# Mutations in a nanobody against a C-type lysozyme inhibitor domain

The target was a C-type lysozyme inhibitor domain-containing protein from Rhodobacterales.

Target sequence: MRSKDLVLSAGLVLCAGVAMADEMPQMTPAPEVFHYVCDRGVGIDAVYTGTDDAPAAVIYAEGRLISMSQAVSASGARYAEAAGASGYEWWTKGDTATLSYFDANYGESVTLFAFCNVAE

Starting nanobody, numbered sequentially along the chain: ELQLVESGGGLVQAGGSLTVSCAASGFRIRLSDVHWSRQAPGKERELVATIFPPGLTYYADTVKGRFTISRDNAKNTLYLQMNSLKPEDTAMYYCARAKGDGDTDDYWGQGTQVTVSG

This is the structural model for those sequences.
């Protein structure tokens, strides 16, 4: 499937041997899913991904997947949905985390779920 | 109880490489903010590198590109791979668990000496 597309793109020849290689590439391990339990038993799941230069997080909360990028923090690991705009924020310290929403119109964050702890 | 035991320090030539290790017990490295710090004679202790449970890392500017923090969660062990070593990297290297709620300070290991000659 993808081999056909690649062949088409290029005179990039390389690649008779690459071509339609009969062997699949070594699969990378699936990313770990962190399961958090917050106040009132609310569950939030997180997958941390991206590259060393552009760390990212995807969390499942409030019935939807929320994609986030690393944000600056003085302590712990912090991720934000939108730099300089309203959006969700996810802040971890050790095995705990907090989900907040930053409202750029008011310049304030509202805590949505506190005391989220990794469930084992 | 909580224990952090560094090892792997020693004498190395400038330009060389060395890996130091930290075996942890009493807590899980996978779920902790853990770091390497160093203290050279006559200087204050300085943060070298941190790794967080999400896998996010931080490096001091003086070591960025030369040092790599990593962990083996199954062995509950923290590592610091040091490449392109310089005499200025000579220090006692400590691993630590960052303080959590209710703690007054980080929890420190005893340290392992790294000496870079040349």
């Amino acid at each position: 499937m993808r081999s056909k597309d690649l062949v088409l793109s290029a005179g990039l020849v390389l690649c008779a041997g690459v071509a339609m290689a009969d062997e699949m590439p070594q699969m990378t391990p699936a990313p770990e899913v962190f399961h958090y339990v917050c106040d009132r038993g609310v569950g939030i799941d997180a997958v941390y991904t991206g590259t060393d230069d552009a760390p990212a997080a995807v969390i499942y909360a409030e019935g939807r997947l929320i994609s986030m990028s690393q944000a600056v923090s003085a302590s712990g690991a912090r991720y934000a949905e939108a730099a300089g705009a309203s959006g969700y924020e996810w802040w971890t310290k050790g095995d705990t985390a907090t989900l907040s929403y930053f409202d750029a119109n008011y310049g304030e964050s509202v805590t949505l779920f506190a005391f989220c702890n990794v469930a084992e | 109880e909580l224990q952090l035991v560094e090892s792997g320090g020693g004498l190395v030539q400038a330009g060389g490489s060395l890996t130091v290790s930290c075996a942890a017990s009493g807590f899980r490295i996978r779920l902790s903010d853990v770091h390497w710090s160093r203290q050279a004679p006559g200087k204050e202790r300085e943060l070298v590198a941190t790794i967080f449970p999400p896998g996010l890392t931080y490096y001091a500017d003086t070591v960025k590109g030369r040092f790599t923090i990593s962990r083996d969660n199954a062995k509950n062990t923290l590592y610091l791979q040091m490449n392109s070593l310089k005499p200025e990297d000579t220090a006692m290297y400590y691993c630590a668990r960052a303080k959590g709620d209710g703690d007054t300070d980080d929890y420190w290991g005893q340290g392992t000496q790294v000496t870079v000659s040349g």

All structures and changes in binding described here were predicted, not measured.

## P54I

P54, in the binder's CDR2, rested against target Y48 and Y79. On this prediction, P54I would make binding much weaker. The variant could not be placed reliably on the target, leaving no contacts to inspect. Proline's ring may have helped shape the loop.

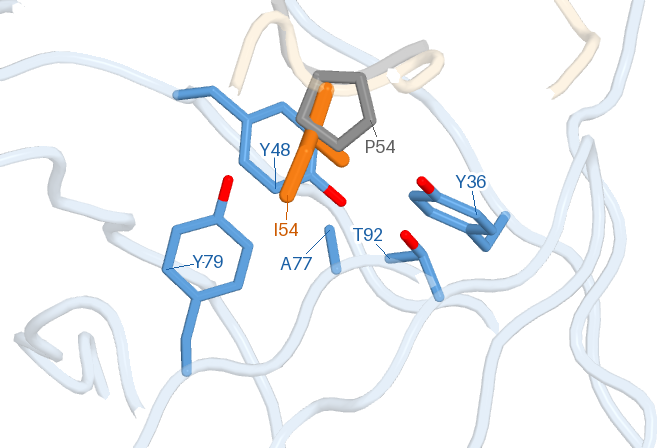
P54I overlaid on the earlier pose, with the old side chain gray, the new one orange, and target residues including Y48 and Y79 blue. Only one of the repeated predictions is pictured each time, with dashes for its possible hydrogen bonds; a bond that most other predictions lack is treated as absent in the text.

## D33Q

In CDR1, binder D33 hydrogen-bonded to the backbone of target G94. Following D33Q, the nanobody was expected to bind far less tightly. No dependable pose emerged. Glutamine is longer and uncharged, and perhaps could not reproduce aspartate's close fit to that backbone.

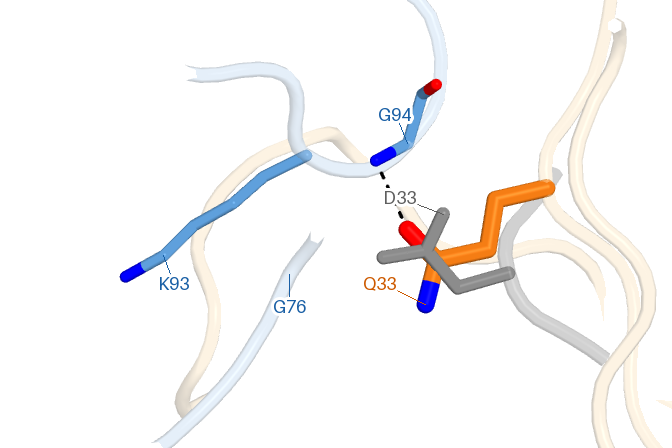
D33Q beside target G76, K93 and G94.

## F52N

Binder F52, in CDR2, lay against target G76 and A77. Under F52N, predicted affinity went down sharply, and the binding position became uncertain. Such small target residues probably offered a flat surface better covered by an aromatic ring than by a short amide.

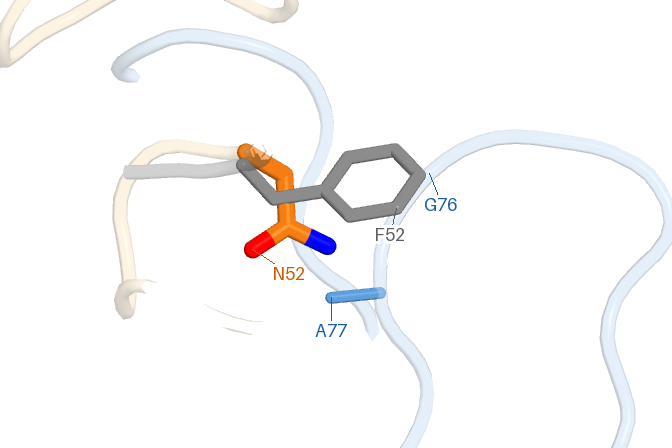
F52N overlaid on the earlier pose, near target G76 and A77.

## D101G

Binder D101, in CDR3, had no consistent target contact. Following D101G, computed affinity decreased greatly relative to the running best. The glycine only grazed target K93 and T96, while binder L31 lost its packing against target D95 and V118, suggesting that the effect had spread to CDR1.

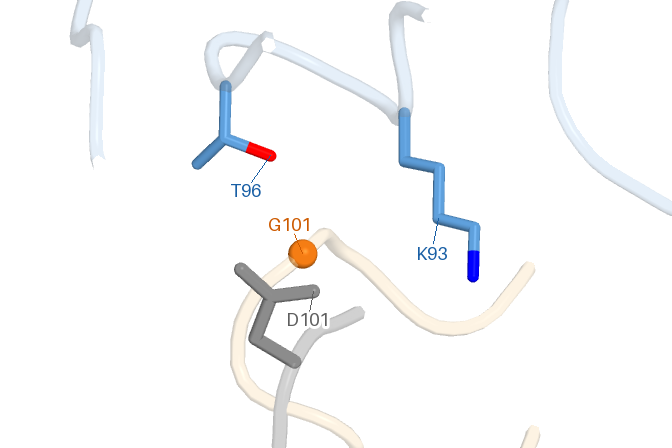
D101G near target K93 and T96, with the old binder overlaid on the new pose.

## L31I

Binder L31, in CDR1, shared a backbone-to-backbone hydrogen bond with target D95 and packed against D95 and V118. Predicted binding after L31I was much reduced. Isoleucine kept those contacts, but binder R30 lost its salt bridge to target E120 while gaining packing against E32. Branching nearer the backbone may have shifted this neighbour.

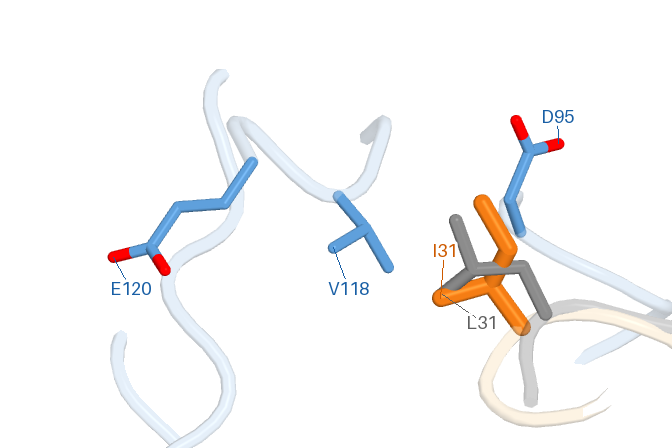
L31I among target D95, V118 and E120.

## T57K and D101G

Neither binder T57 in CDR2 nor D101 in CDR3 touched the target consistently. On this prediction, T57K with D101G would make binding stronger, and the pair was carried forward.

K57 packed against target D52 and formed a salt bridge with it, G101 brushed target K93, and binder P54 gained contact with target T92. Since D101G alone had fared badly, the gain probably came from pairing lysine with an acidic target loop, although T57K was not tried alone.

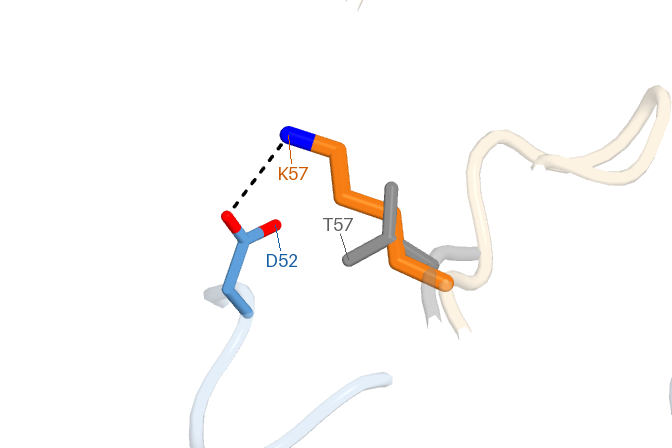
T57K beside target D52.

## R28F

Binder R28, in CDR1, formed a salt bridge with target E120. Following R28F, the nanobody was expected to bind less tightly than the running best. Phenylalanine found no lasting partner, so the mutation apparently traded a charge pair for an unused hydrophobic ring.

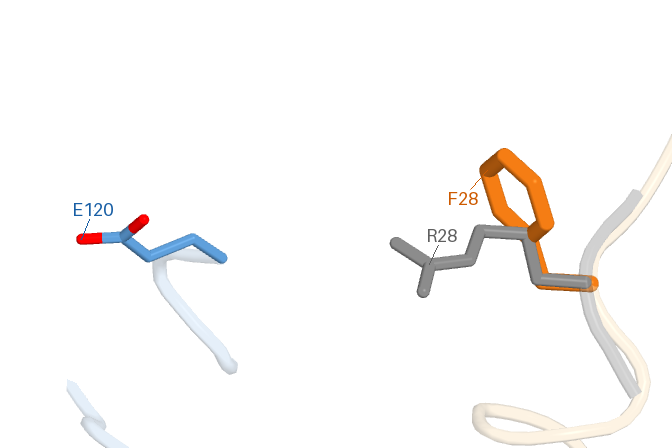
R28F near target E120.

## R30N

Binder R30, in CDR1, made salt bridges to both target E32 and E120. Under R30N, modelled affinity went down steeply, and no trustworthy complex was obtained. Asparagine presumably lacked the reach and positive charge to engage the two glutamates.

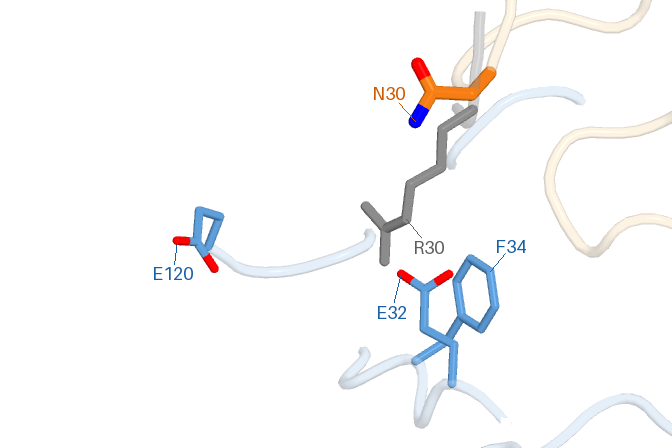
R30N with target E32, F34 and E120.

## P53M

Binder P53, in CDR2, touched target G94. Predicted affinity following P53M increased over the running best, and the mutation was kept. Methionine retained that contact and reached target F34, while binder L56 gained packing against target Y79. A flexible, nonpolar chain seemed well suited to reaching an aromatic surface that proline had missed.

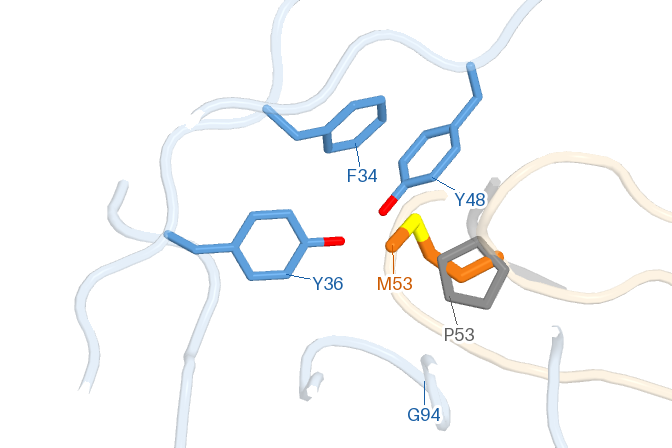
P53M among target F34, Y36, Y48 and G94.

## R28P

The running best still had R28, the CDR1 partner of target E120. Predicted binding after R28P was roughly unchanged, and arginine was retained. Proline made no persistent target contact. The salt bridge therefore looked dispensable in this background, and its loss alone was an unlikely explanation for the R28F result.

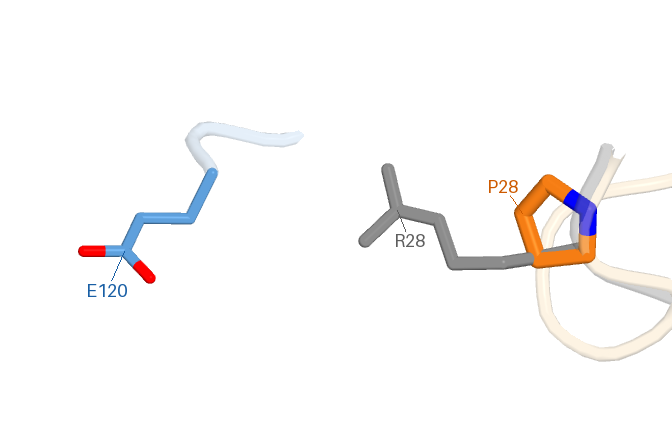
R28P near target E120.

## M53W and G101Q

Binder M53 packed against target F34 and G94, while binder G101 skimmed target K93. On this prediction, M53W with G101Q would make binding much weaker. The variant had no reliable placement. Both mutations added bulk, and this variant alone could not separate their effects.

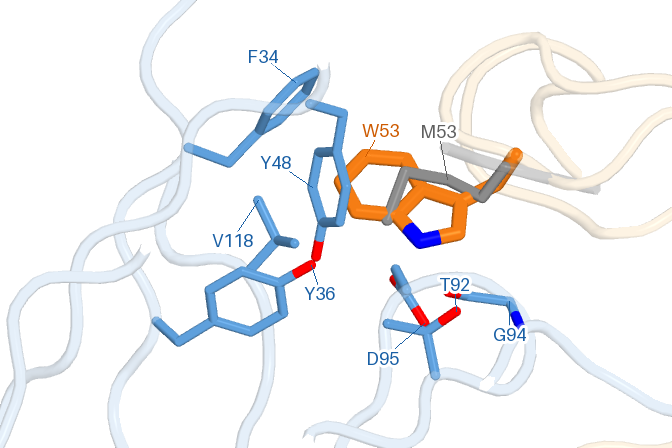
M53W with target residues including F34, G94 and V118.

## L31G

In the running best, L31 bonded to the backbone of target D95 and leaned on target V118 and E120. Following L31G, the nanobody was expected to bind far less tightly. The backbone bond survived, but the packing disappeared, as did binder R28's salt bridge to target E120. Together with L31I, this suggested that both leucine's bulk and its shape mattered.

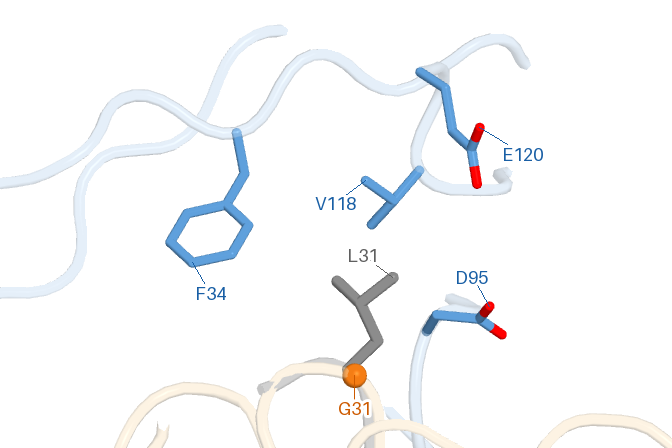
L31G among target F34, D95, V118 and E120.

## M53W

Binder M53, lying against target F34 and G94, was now mutated alone. Under M53W, computed affinity went down markedly, and the pose could not be established. Tryptophan was thus sufficient for a large loss without G101Q, probably because its rigid rings could not fit where methionine could bend.

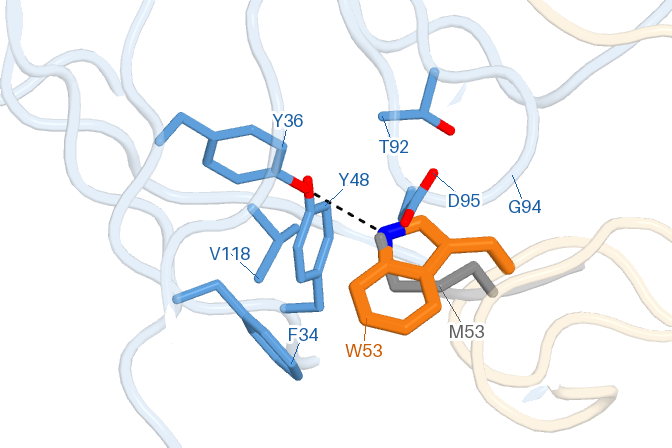
M53W near target F34, Y36, Y48 and G94.

## L56F

Binder L56, in CDR2, contacted target P55, Q70, A77 and Y79. Modelled affinity following L56F increased, making this variant the running best.

Phenylalanine kept target P55 but otherwise switched to Y48, T49 and T51. Binder M53 gained packing against target D95 and V118, and binder K57 gained a backbone hydrogen bond with target D52, although binder P54 lost target A77, Y79 and T92. The ring appeared to reseat CDR2 in a way that outweighed those losses.

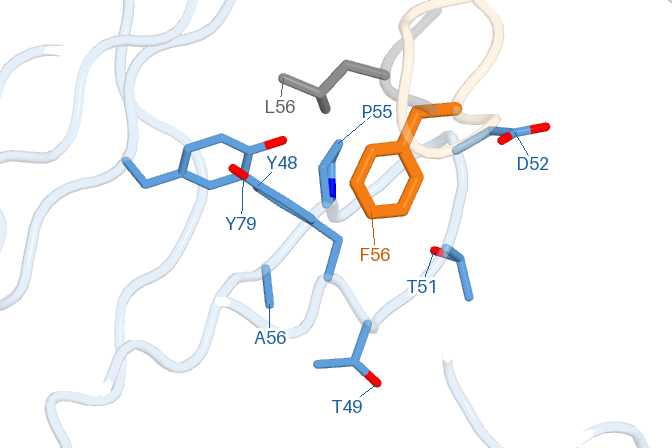
L56F with target residues including Y48, T49, T51 and P55.

## P54W

Binder P54 now packed only against target Y48. Predicted binding after P54W was greatly reduced. Tryptophan touched target F34, Y48, A77, Y79 and T92, and binder L31 gained packing against target D95, but binder F56 exchanged target Y48 for G50. The wider contact may have come at the cost of displacing F56 and losing proline's constraint on the loop.

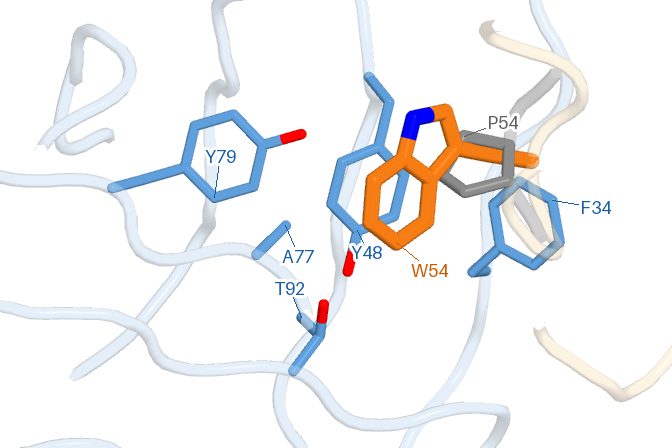
P54W among target F34, Y48, A77, Y79 and T92.

## G101A

By this stage, binder G101 made a backbone hydrogen bond with target T96. On this prediction, G101A would make binding little different, so glycine stayed. Alanine packed against T96 in place of the bond, and binder L31 gained packing against target D95, possibly an even trade.

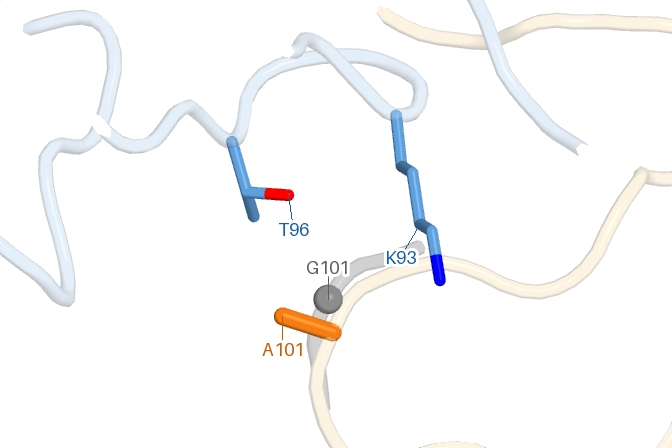
G101A beside target K93 and T96.

## G100F

Binder G100, in CDR3, made only glancing contact with target K93 and T96. Following G100F, the nanobody was expected to bind less tightly. The ring rested on target T96, but binder G101 lost its hydrogen bond to that residue. Because G101A had tolerated losing this bond, added bulk or reduced flexibility probably contributed.

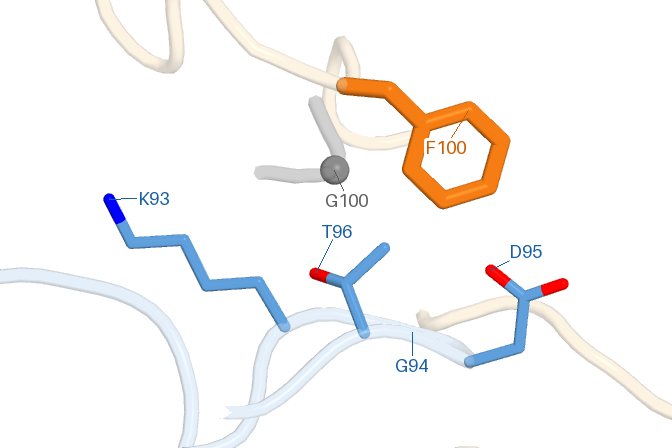
G100F near target K93, G94, D95 and T96.

## D33I

Binder D33 both packed against target G94 and hydrogen-bonded to its backbone. Under D33I, predicted affinity went down heavily, with no well-defined binding position. Isoleucine's side chain cannot form hydrogen bonds, and with glutamine also disfavored, the site seemed to need a short, acidic acceptor.

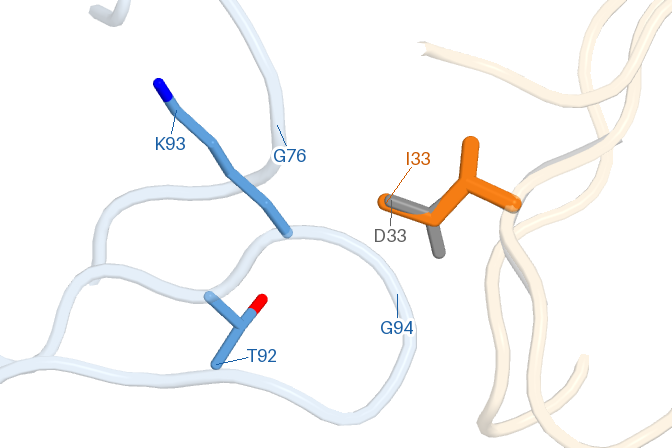
D33I overlaid on the earlier pose, near target G76, T92, K93 and G94.

## P54V and K57N

Binder P54 touched target Y48, while binder K57 packed against target D52 and made a backbone hydrogen bond to it. Following P54V and K57N, computed affinity decreased relative to the running best. Valine kept Y48 and added target F34, and asparagine preserved both interactions with D52. The contacts did not explain the decline, and neither mutation could be singled out.

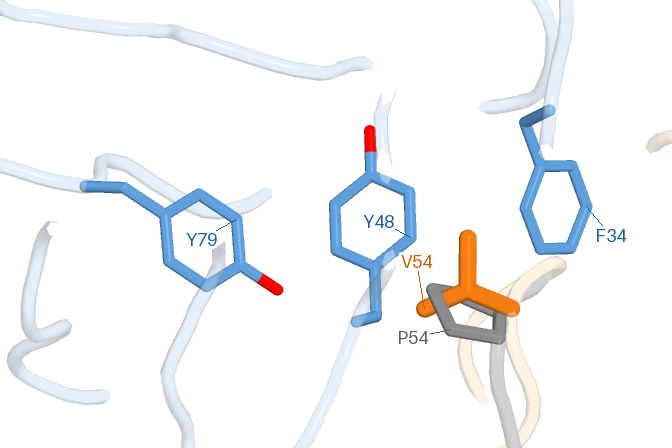
P54V beside target F34, Y48 and Y79.

## P53M, L56F, T57K and D101G together

The best design carried these four mutations. It had a confidently modelled interface and was predicted to bind far better than the starting nanobody.

Final sequence: ELQLVESGGGLVQAGGSLTVSCAASGFRIRLSDVHWSRQAPGKERELVATIFMPGFKYYADTVKGRFTISRDNAKNTLYLQMNSLKPEDTAMYYCARAKGGGDTDDYWGQGTQVTVSG

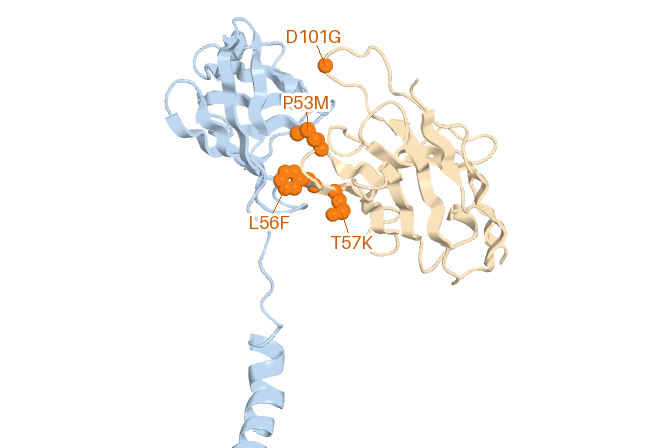
The final complex, with the target pale blue, the binder pale orange and the mutated side chains as orange spheres.

In the binder's CDR1, the predictions favored a long, positive R30 between target E32 and E120, leucine at 31 beside target D95, and aspartate at 33 against the backbone of target G94. Binder R28 mattered less, tolerating proline though not phenylalanine.

In CDR2, they favored an aromatic F52 over target G76 and A77, a flexible M53 reaching target F34, proline at 54, and an aromatic F56 against target Y48 and P55. Lysine at 57, facing target D52, was favored alongside a small CDR3 residue at 101, whereas D101G alone was not.

The changes to avoid, on these predictions, were tryptophan at binder 53 or 54, phenylalanine at 100, and the replacements tried at 30, 31, 33, 52 and 54. Extra contact appeared to help only when the side chain also suited the shape of its loop.